Biochemist: The starting design is a 74-residue minibinder against a glutaredoxin family protein.

Target: MVMIEIYTQNQCPPCTYVKQYFKDKNIPFVEKNIQQNQQYKIEMIDYNAMSTPLIKINESLIYQVDIDEIERILKREHYV

Starting design: NPLSSRERREAELIAKIKEFMAEKFDLQGYVNERLAEFPSKSPEEQMESLREIIAKIEKLIAKGRELAAEAAAL

Computed backbone of the complex, before any changes:
């Protein structure tokens, strides 16, 4: 099972873009808005993320919106 | 406590840096929300928001300078 988590914040155009990408592909994800829960902000800091969005696919971290990288990782995890 | 005095100071500094990064994320959110309100504001209201944003940025920079000084003292 592939788990996709997207760390976001309000008024974040790149966050909106990547959420829409997964929605358009009918790929489920969990949104972790750092303004709604301090724990999500702590997690981003522990992952050494400097900005939103942070995209986590299973154990892989993608620190910026990079569709080629996202697709490469989805294929590797057999999400085809 | 099995940590040396230097190791304790380093751990405390790392914790302060993490808190500073959390404040940076909070400030980013504050700025984003204030700027999103600009289309509904008069020029005078926009200038007041910018002054408030700048004041918060200045406070964050001052905290960063304090942390840099602590790191240099290690």
């Amino acid at each position: 099972m592939v788990m996709i988590e997207i760390y976001t914040q309000n008024q974040c155009p790149p966050c909106t873009y990547v959420k829409q990408y997964f929605k358009d592909k009918n790929i489920p994800f969990v949104e972790k808005n750092i303004q709604q829960n301090q724990q999500y902000k702590i997690e981003m800091i522990d992952y050494n993320a400097m900005s939103t969005p942070l995209i986590k696919i299973n154990e892989s971290l993608i620190y910026q919106v990079d569709i080629d990288e996202i697709e490469r990782i989805l294929k590797r995890e057999h999400y085809v | 406590n099995p940590l040396s005095s230097r190791e304790r100071r380093e751990a405390e500094l790392i914790a302060k840096i993490k808190e500073f990064m959390a404040e940076k994320f909070d400030l980013q959110g504050y700025v984003n929300e204030r700027l999103a309100e600009f289309p509904s504001k008069s020029p005078e209201e926009q200038m007041e928001s910018l002054r408030e944003i700048i004041a918060k940025i200045e406070k964050l920079i001052a905290k960063g300078r304090e942390l840099a000084a602590e790191a240099a003292a290690l």

How does it sit?

Structural biologist: Every structure and binding effect we discuss is computed, not measured. The binder lays its first helix against the target. Its M21 and F25 cover a largely hydrophobic patch around target I45 and M50, flanked by salt bridges from K18 to target D46 and from D26 to target K41. Further along, N32 and A36 meet target Q11.

Biochemist: Binder F25 rests against target I34, K41, M44, I45, M50 and S51. Is F25D favourable or unfavourable for binding?

Structural biologist: Unfavourable, by prediction. The mutant cannot be placed reliably, but a charged aspartate probably suits that greasy patch poorly.

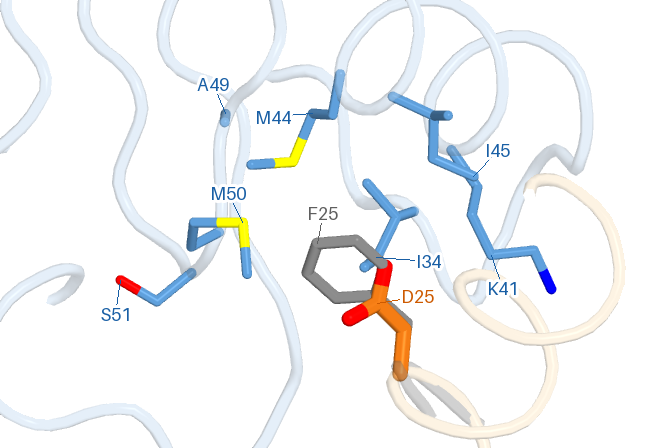
F25D overlaid on the earlier pose, with the old side chain gray, the new one orange and target residues, including I34, M44 and M50, blue. These views use one predicted model apiece and draw its polar contacts as dashes; the discussion ignores those that don't recur across predictions.

Biochemist: Binder D26 pairs with target K41. After D26A, does the binder attach better?

Structural biologist: No, it is predicted to attach less well. Its position is uncertain, though losing the salt bridge is a plausible cause. The starting design remains the current lead.

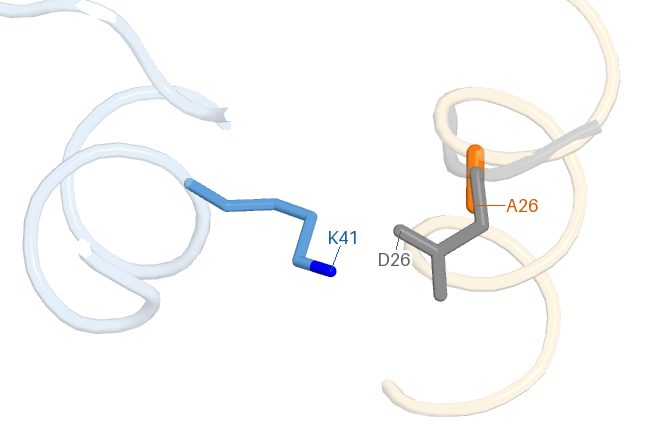
D26A overlaid on the earlier pose, beside target K41.

Biochemist: Back to F25 on the hydrophobic patch. Is F25L expected to keep, gain or lose binding?

Structural biologist: Likely to gain a great deal, and it becomes the current lead. Leucine retains the packing except on target I45, and its backbone hydrogen-bonds to target Q9. Binder M21 now reaches target N48, and Q28 engages target S51 and the T52 backbone, although A22 leaves target K41 and N32 loses its bond to target Q11. The smaller side chain may let the helix settle more closely.

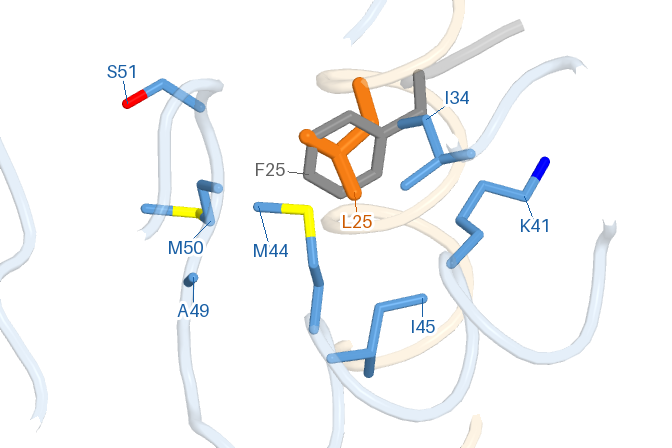
F25L among target I34, K41, M44, I45 and M50.

Biochemist: I61, in the binder's second helix, has no lasting target contact. How does I61R alter the interaction?

Structural biologist: The predicted interaction is greatly diminished. Arginine doesn't engage the target either, and contacts along the first helix reshuffle, with K24 losing its bond to the target M50 backbone. I suspect that swapping a hydrophobic residue for a charged one disturbs the binder's own packing.

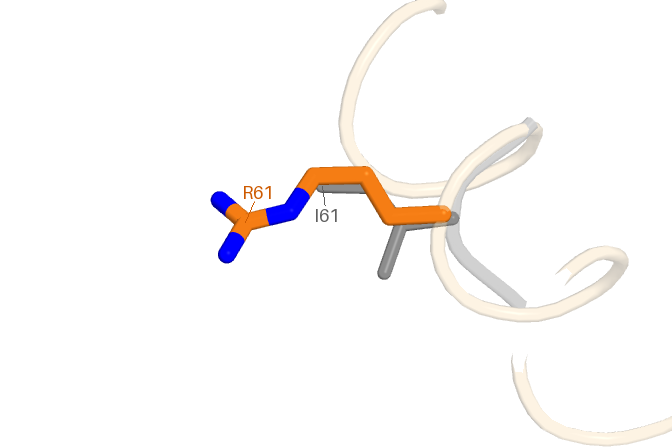
I61R, with no target residue near enough to show.

Biochemist: Binder A22 grazes target I45, while L25 sits against target I34, K41, M44, M50 and S51. What verdict would you give A22T/L25I?

Structural biologist: Unfavourable; computed binding drops sharply. Isoleucine contacts target M44, I45 and M50, giving up I34, K41, S51 and the bond to Q9. Threonine only brushes target K41 and I45. Both branch at the beta carbon, which helices tend to dislike, but this mutant cannot separate their effects.

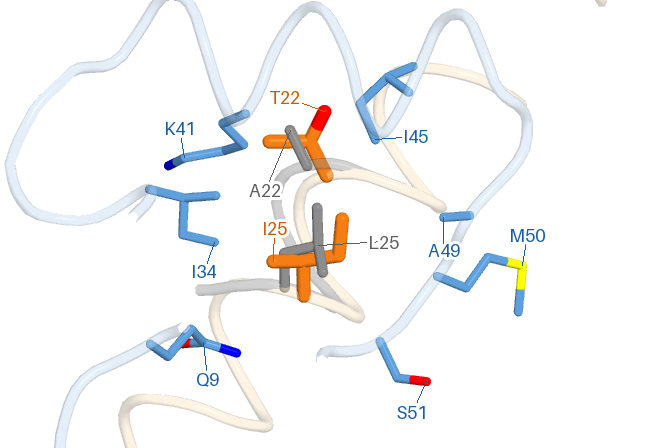
A22T/L25I near target Q9, I34, K41, I45 and M50.

Biochemist: Binder G29 lightly touches target Q9 and Q35. Is G29N favourable or unfavourable?

Structural biologist: Strongly unfavourable in the prediction, with no dependable pose. Glycine has no side chain, so it may permit a close approach that asparagine blocks.

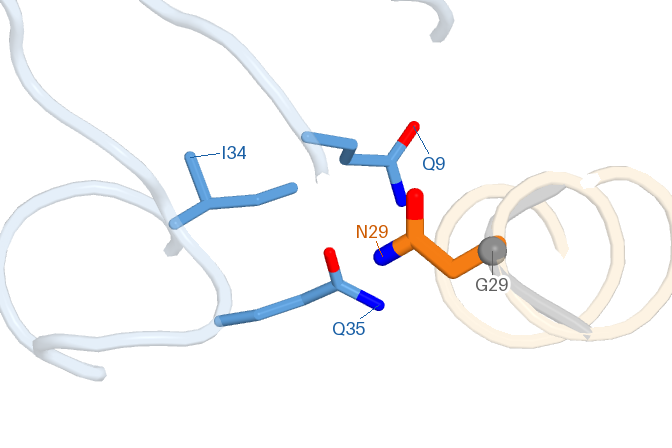
G29N overlaid on the earlier pose, near target Q9, I34 and Q35.

Biochemist: Binder K24 lies against target M50 and hydrogen-bonds to its backbone. The binder's own K41, in a loop, has no stable target contact. Does K24A/K41R attach better?

Structural biologist: No, predicted attachment is about as before, so neither edit is kept. Alanine still touches target M50 without the hydrogen bond, and arginine finds no partner. Target Q9 now bonds to binder Q28 and G29 instead of L25. The K24 bond seems dispensable, unless other changes compensate.

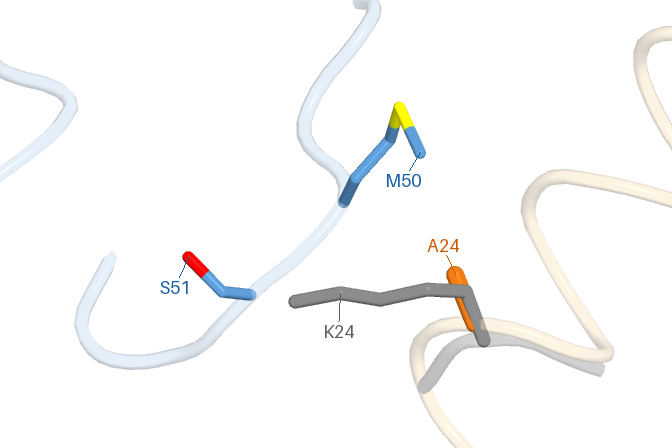
K24A beside target M50 and S51.

Biochemist: Binder M21 covers target I45, N48 and M50. Binder Q28 touches target Q9 and S51 and hydrogen-bonds to T52. Should M21I/Q28T keep, gain or lose binding?

Structural biologist: Likely to lose binding. Isoleucine keeps methionine's partners, but threonine merely skims target Q9, and new bonds from K18 to target I45 and N48 don't rescue the mutant. Threonine is probably too short to reach target T52, though either edit could contribute.

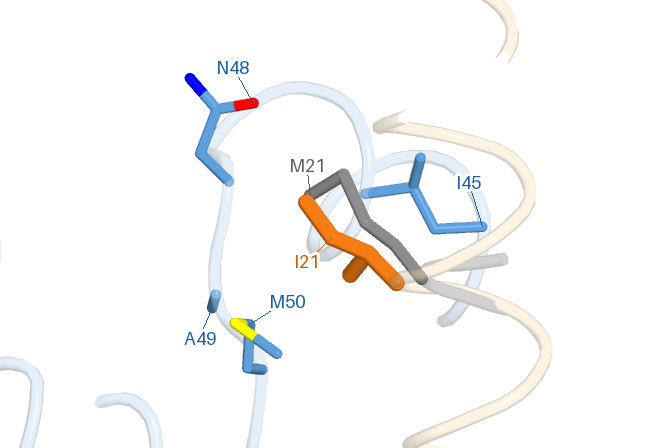
M21I against target I45, N48, A49 and M50.

Biochemist: Binder K24 holds target M50, and L25 occupies the hydrophobic patch. How does K24Q/L25I alter the interaction?

Structural biologist: The modelled interaction is much diminished, and no trustworthy arrangement emerges to explain it. L25I is a suspect, since it also appears in the earlier pair that fares badly.

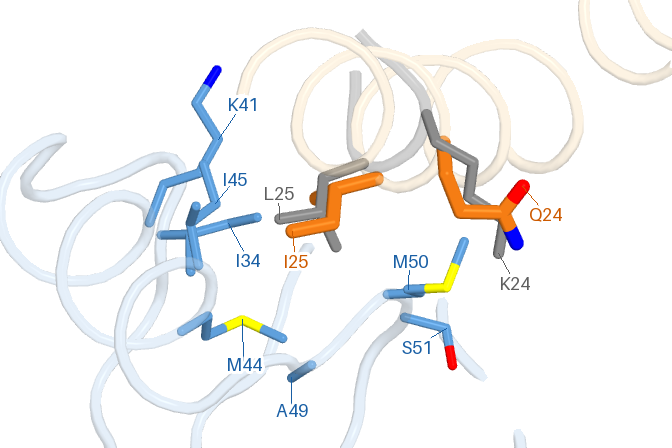
K24Q/L25I with target I34, K41, M44, M50 and S51.

Biochemist: L25 spans target I34 to S51 across that patch, with its backbone bonded to target Q9. What is your verdict on L25I alone?

Structural biologist: Unfavourable; predicted binding falls steeply, so this edit needs no partner to do harm. Isoleucine keeps target K41, M44 and M50 but loses I34, S51 and the Q9 bond. Leucine and isoleucine are equal in size, which suggests that the position of the branch matters.

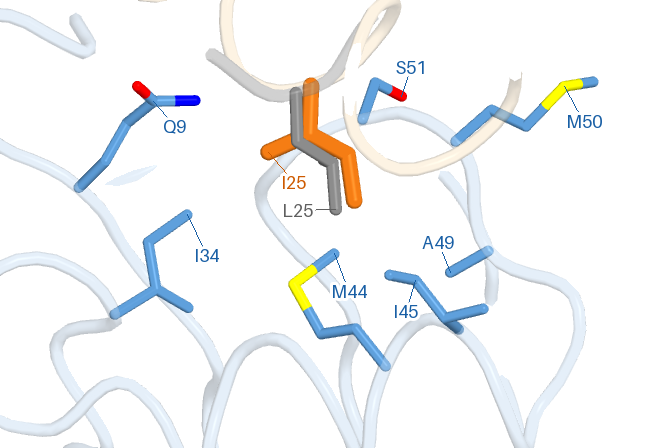
L25I among target Q9, I34, M44, M50 and S51.

Biochemist: In the current lead, N32 leans on target Q11 and hydrogen-bonds to the target N10 backbone. Is N32L favourable or unfavourable?

Structural biologist: Very unfavourable, as computed. Leucine still meets target Q11, but its side chain cannot hydrogen-bond, and Q28 also lets go of the target T52 backbone. This target loop may prefer a small polar neighbour.

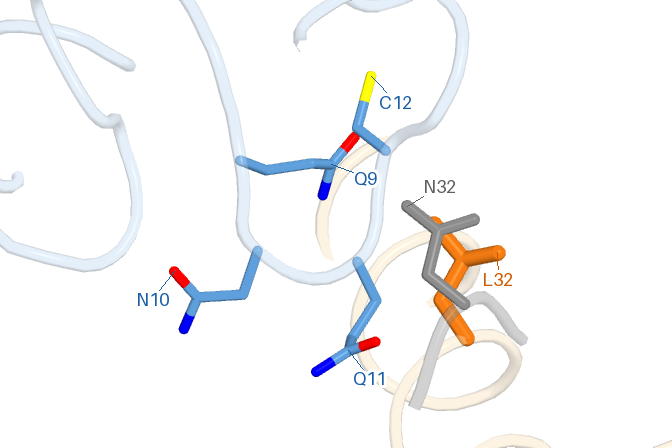
N32L beside target Q9, N10, Q11 and C12.

Biochemist: N32E replaces the same asparagine beside target N10 and Q11. Does the binder then attach better?

Structural biologist: No, it is expected to attach far less well. Contact with target Q11 survives and G29 gains a bond to target Q9, but the target N10 bond goes. Polarity alone seems insufficient: glutamate is longer, charged and lacks the amide's hydrogen-bond donor.

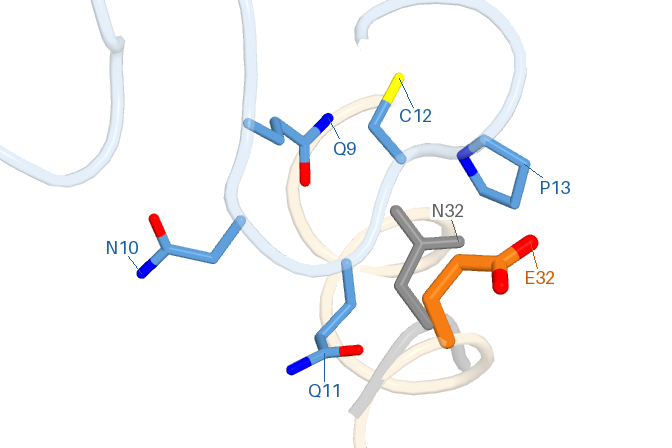
N32E beside target Q9 through P13.

Biochemist: Binder A22 only grazes target I45, and A71, in the second helix, has no persistent target contact. Is A22S/A71R expected to keep, gain or lose binding?

Structural biologist: Likely to gain binding, and both edits join F25L in the current lead. Serine hydrogen-bonds to target K41, while Q28 and the G29 backbone gain bonds to target Q9. Arginine stays out of the interface. A small hydroxyl at the patch's polar rim is an appealing explanation, but neither edit is tested alone.

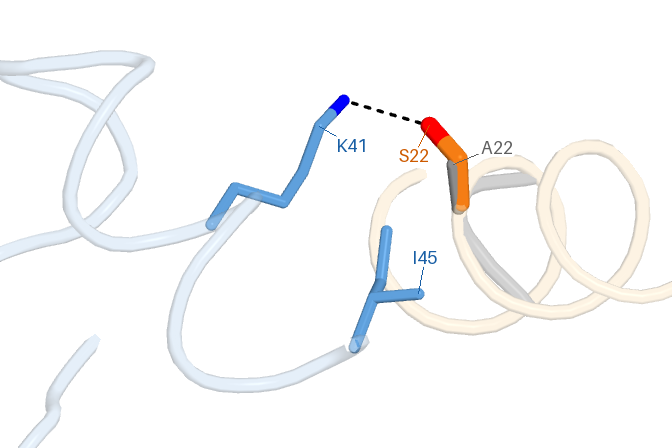
A22S near target K41 and I45.

Biochemist: E48, also in the binder's second helix, makes no regular target contact. How does E48R alter the interaction?

Structural biologist: It leaves the predicted interaction essentially unaltered and isn't carried forward. Arginine picks up no target contact, so the charge reversal is probably too remote to matter.

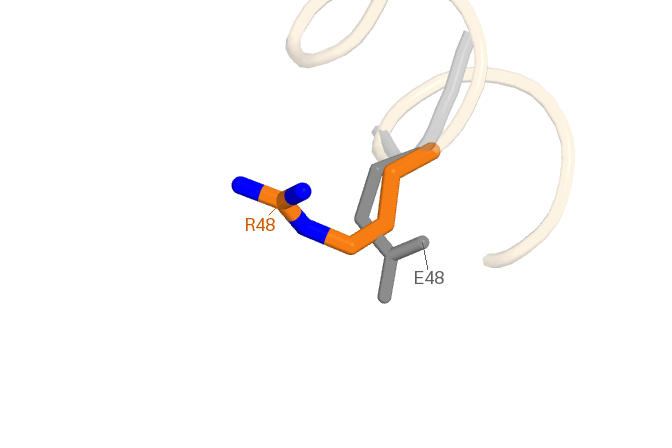
E48R, with no target residue close enough to draw.

Biochemist: Binder A68 likewise lies off the interface. What verdict would you give A68L?

Structural biologist: Neutral; computed binding is flat, and the current lead stands. Leucine doesn't engage the target. A hydrogen bond appears between binder K24 and target S51, without evident benefit.

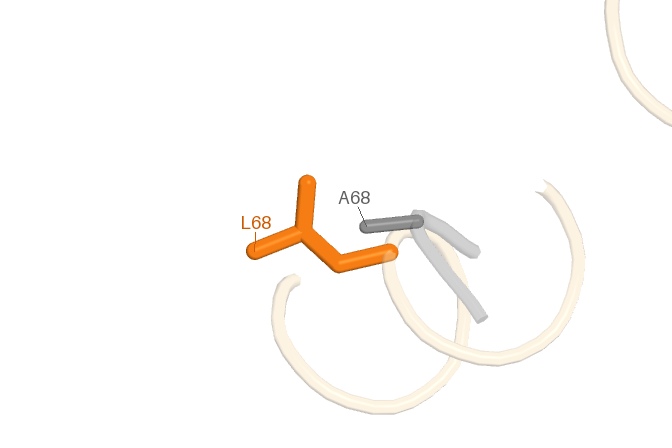
A68L, with no target residue in range.

Biochemist: I61 still has no lasting target contact. Is I61R favourable or unfavourable now that the current lead includes A22S/A71R?

Structural biologist: Again the prediction is strongly unfavourable. Arginine stays off the target, E33 gains a bond to target Q35, and K24 loses its bond to target M50. K24A/K41R tolerates that loss, so the contacts don't explain the drop. A disturbed binder fold remains my inference.

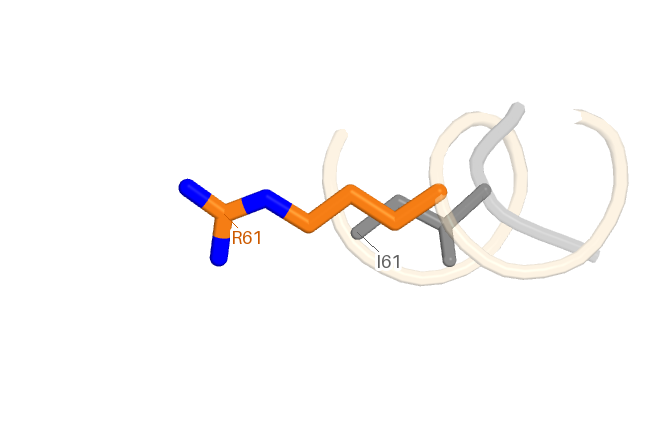
I61R, without any target residue near enough to show.

Biochemist: In the current lead, N32 simply rests against target Q11. After N32Q, does the binder attach better?

Structural biologist: No, modelled attachment is much weaker. Glutamine hardly reaches target Q11, Q28 loses its bonds to target T52, and G29 loses its bond to target Q9. The amide is preserved, so length is the likelier problem. Leucine, glutamate and glutamine are all bulkier than asparagine and may fit this spot poorly.

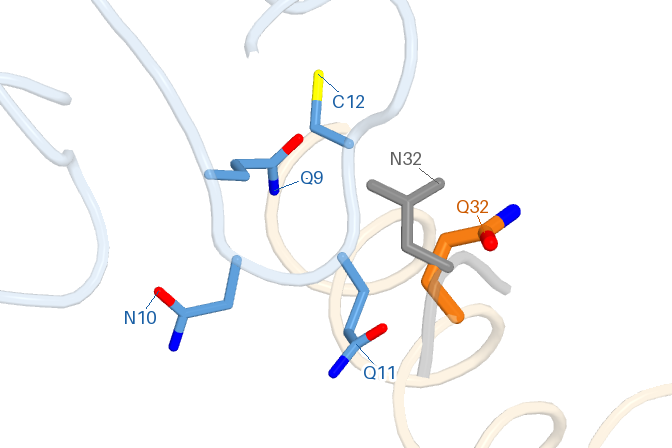
N32Q beside target Q9, N10, Q11 and C12.

Biochemist: Binder K24 still bonds to the target M50 backbone, and L25 still fills the hydrophobic patch. Should K24M/L25M keep, gain or lose binding?

Structural biologist: Likely to lose binding. M24 touches target M50 without the hydrogen bond. M25 keeps most of leucine's contacts but trades target S51 for I45, and the salt bridge from K18 to target D46 disappears. A longer, more flexible residue at 25 may seat the helix differently, though the edits cannot be disentangled.

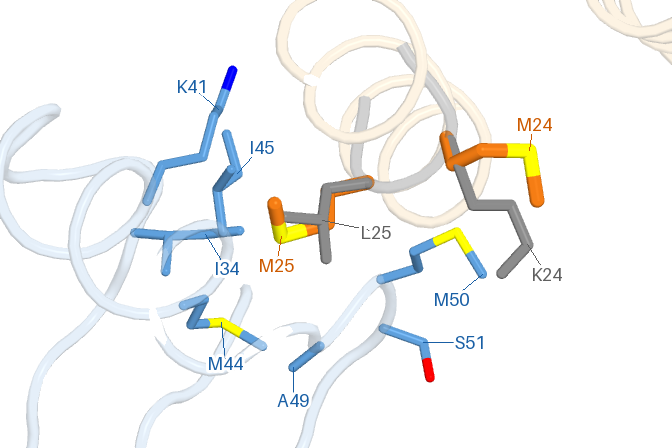
K24M/L25M among target I34, K41, M44, I45 and M50.

Biochemist: Which design is best overall?

Structural biologist: The one carrying A22S/F25L/A71R. It is predicted to bind far better than the start, and its interface is modelled with confidence.

Final design: NPLSSRERREAELIAKIKEFMSEKLDLQGYVNERLAEFPSKSPEEQMESLREIIAKIEKLIAKGRELAAERAAL

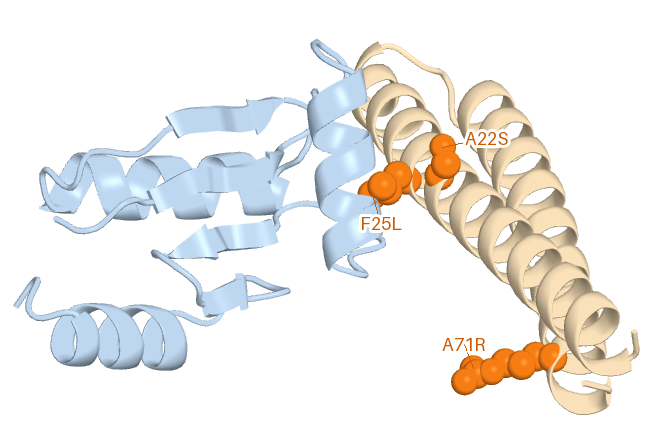
The final complex, with the target pale blue, the binder pale orange and the A22S/F25L/A71R side chains as orange spheres.

Biochemist: So what does this target want from a binder?

Structural biologist: The predictions favour a helix with a hydrophobic centre and polar edges. Leucine at binder position 25 suits the patch around target I34, M44 and M50 much better than phenylalanine or isoleucine, with M21 covering target I45 and M50 alongside. At the rim, binder K18 and D26 complement the charges of target D46 and K41. Binder S22 also bonds to target K41, though its benefit is seen only together with A71R.

Along the target's loops, they favour a glutamine at binder position 28 that reaches target Q9 and T52, glycine at 29, and a compact asparagine at 32 against target Q11. Binder positions 24, 41, 48 and 68 look more tolerant, at least of the edits in the neutral mutants. The predictions argue against aspartate or isoleucine at 25, removing the acid at 26, enlarging 29 or 32, and putting arginine at 61, where isoleucine seems to matter without contacting the target.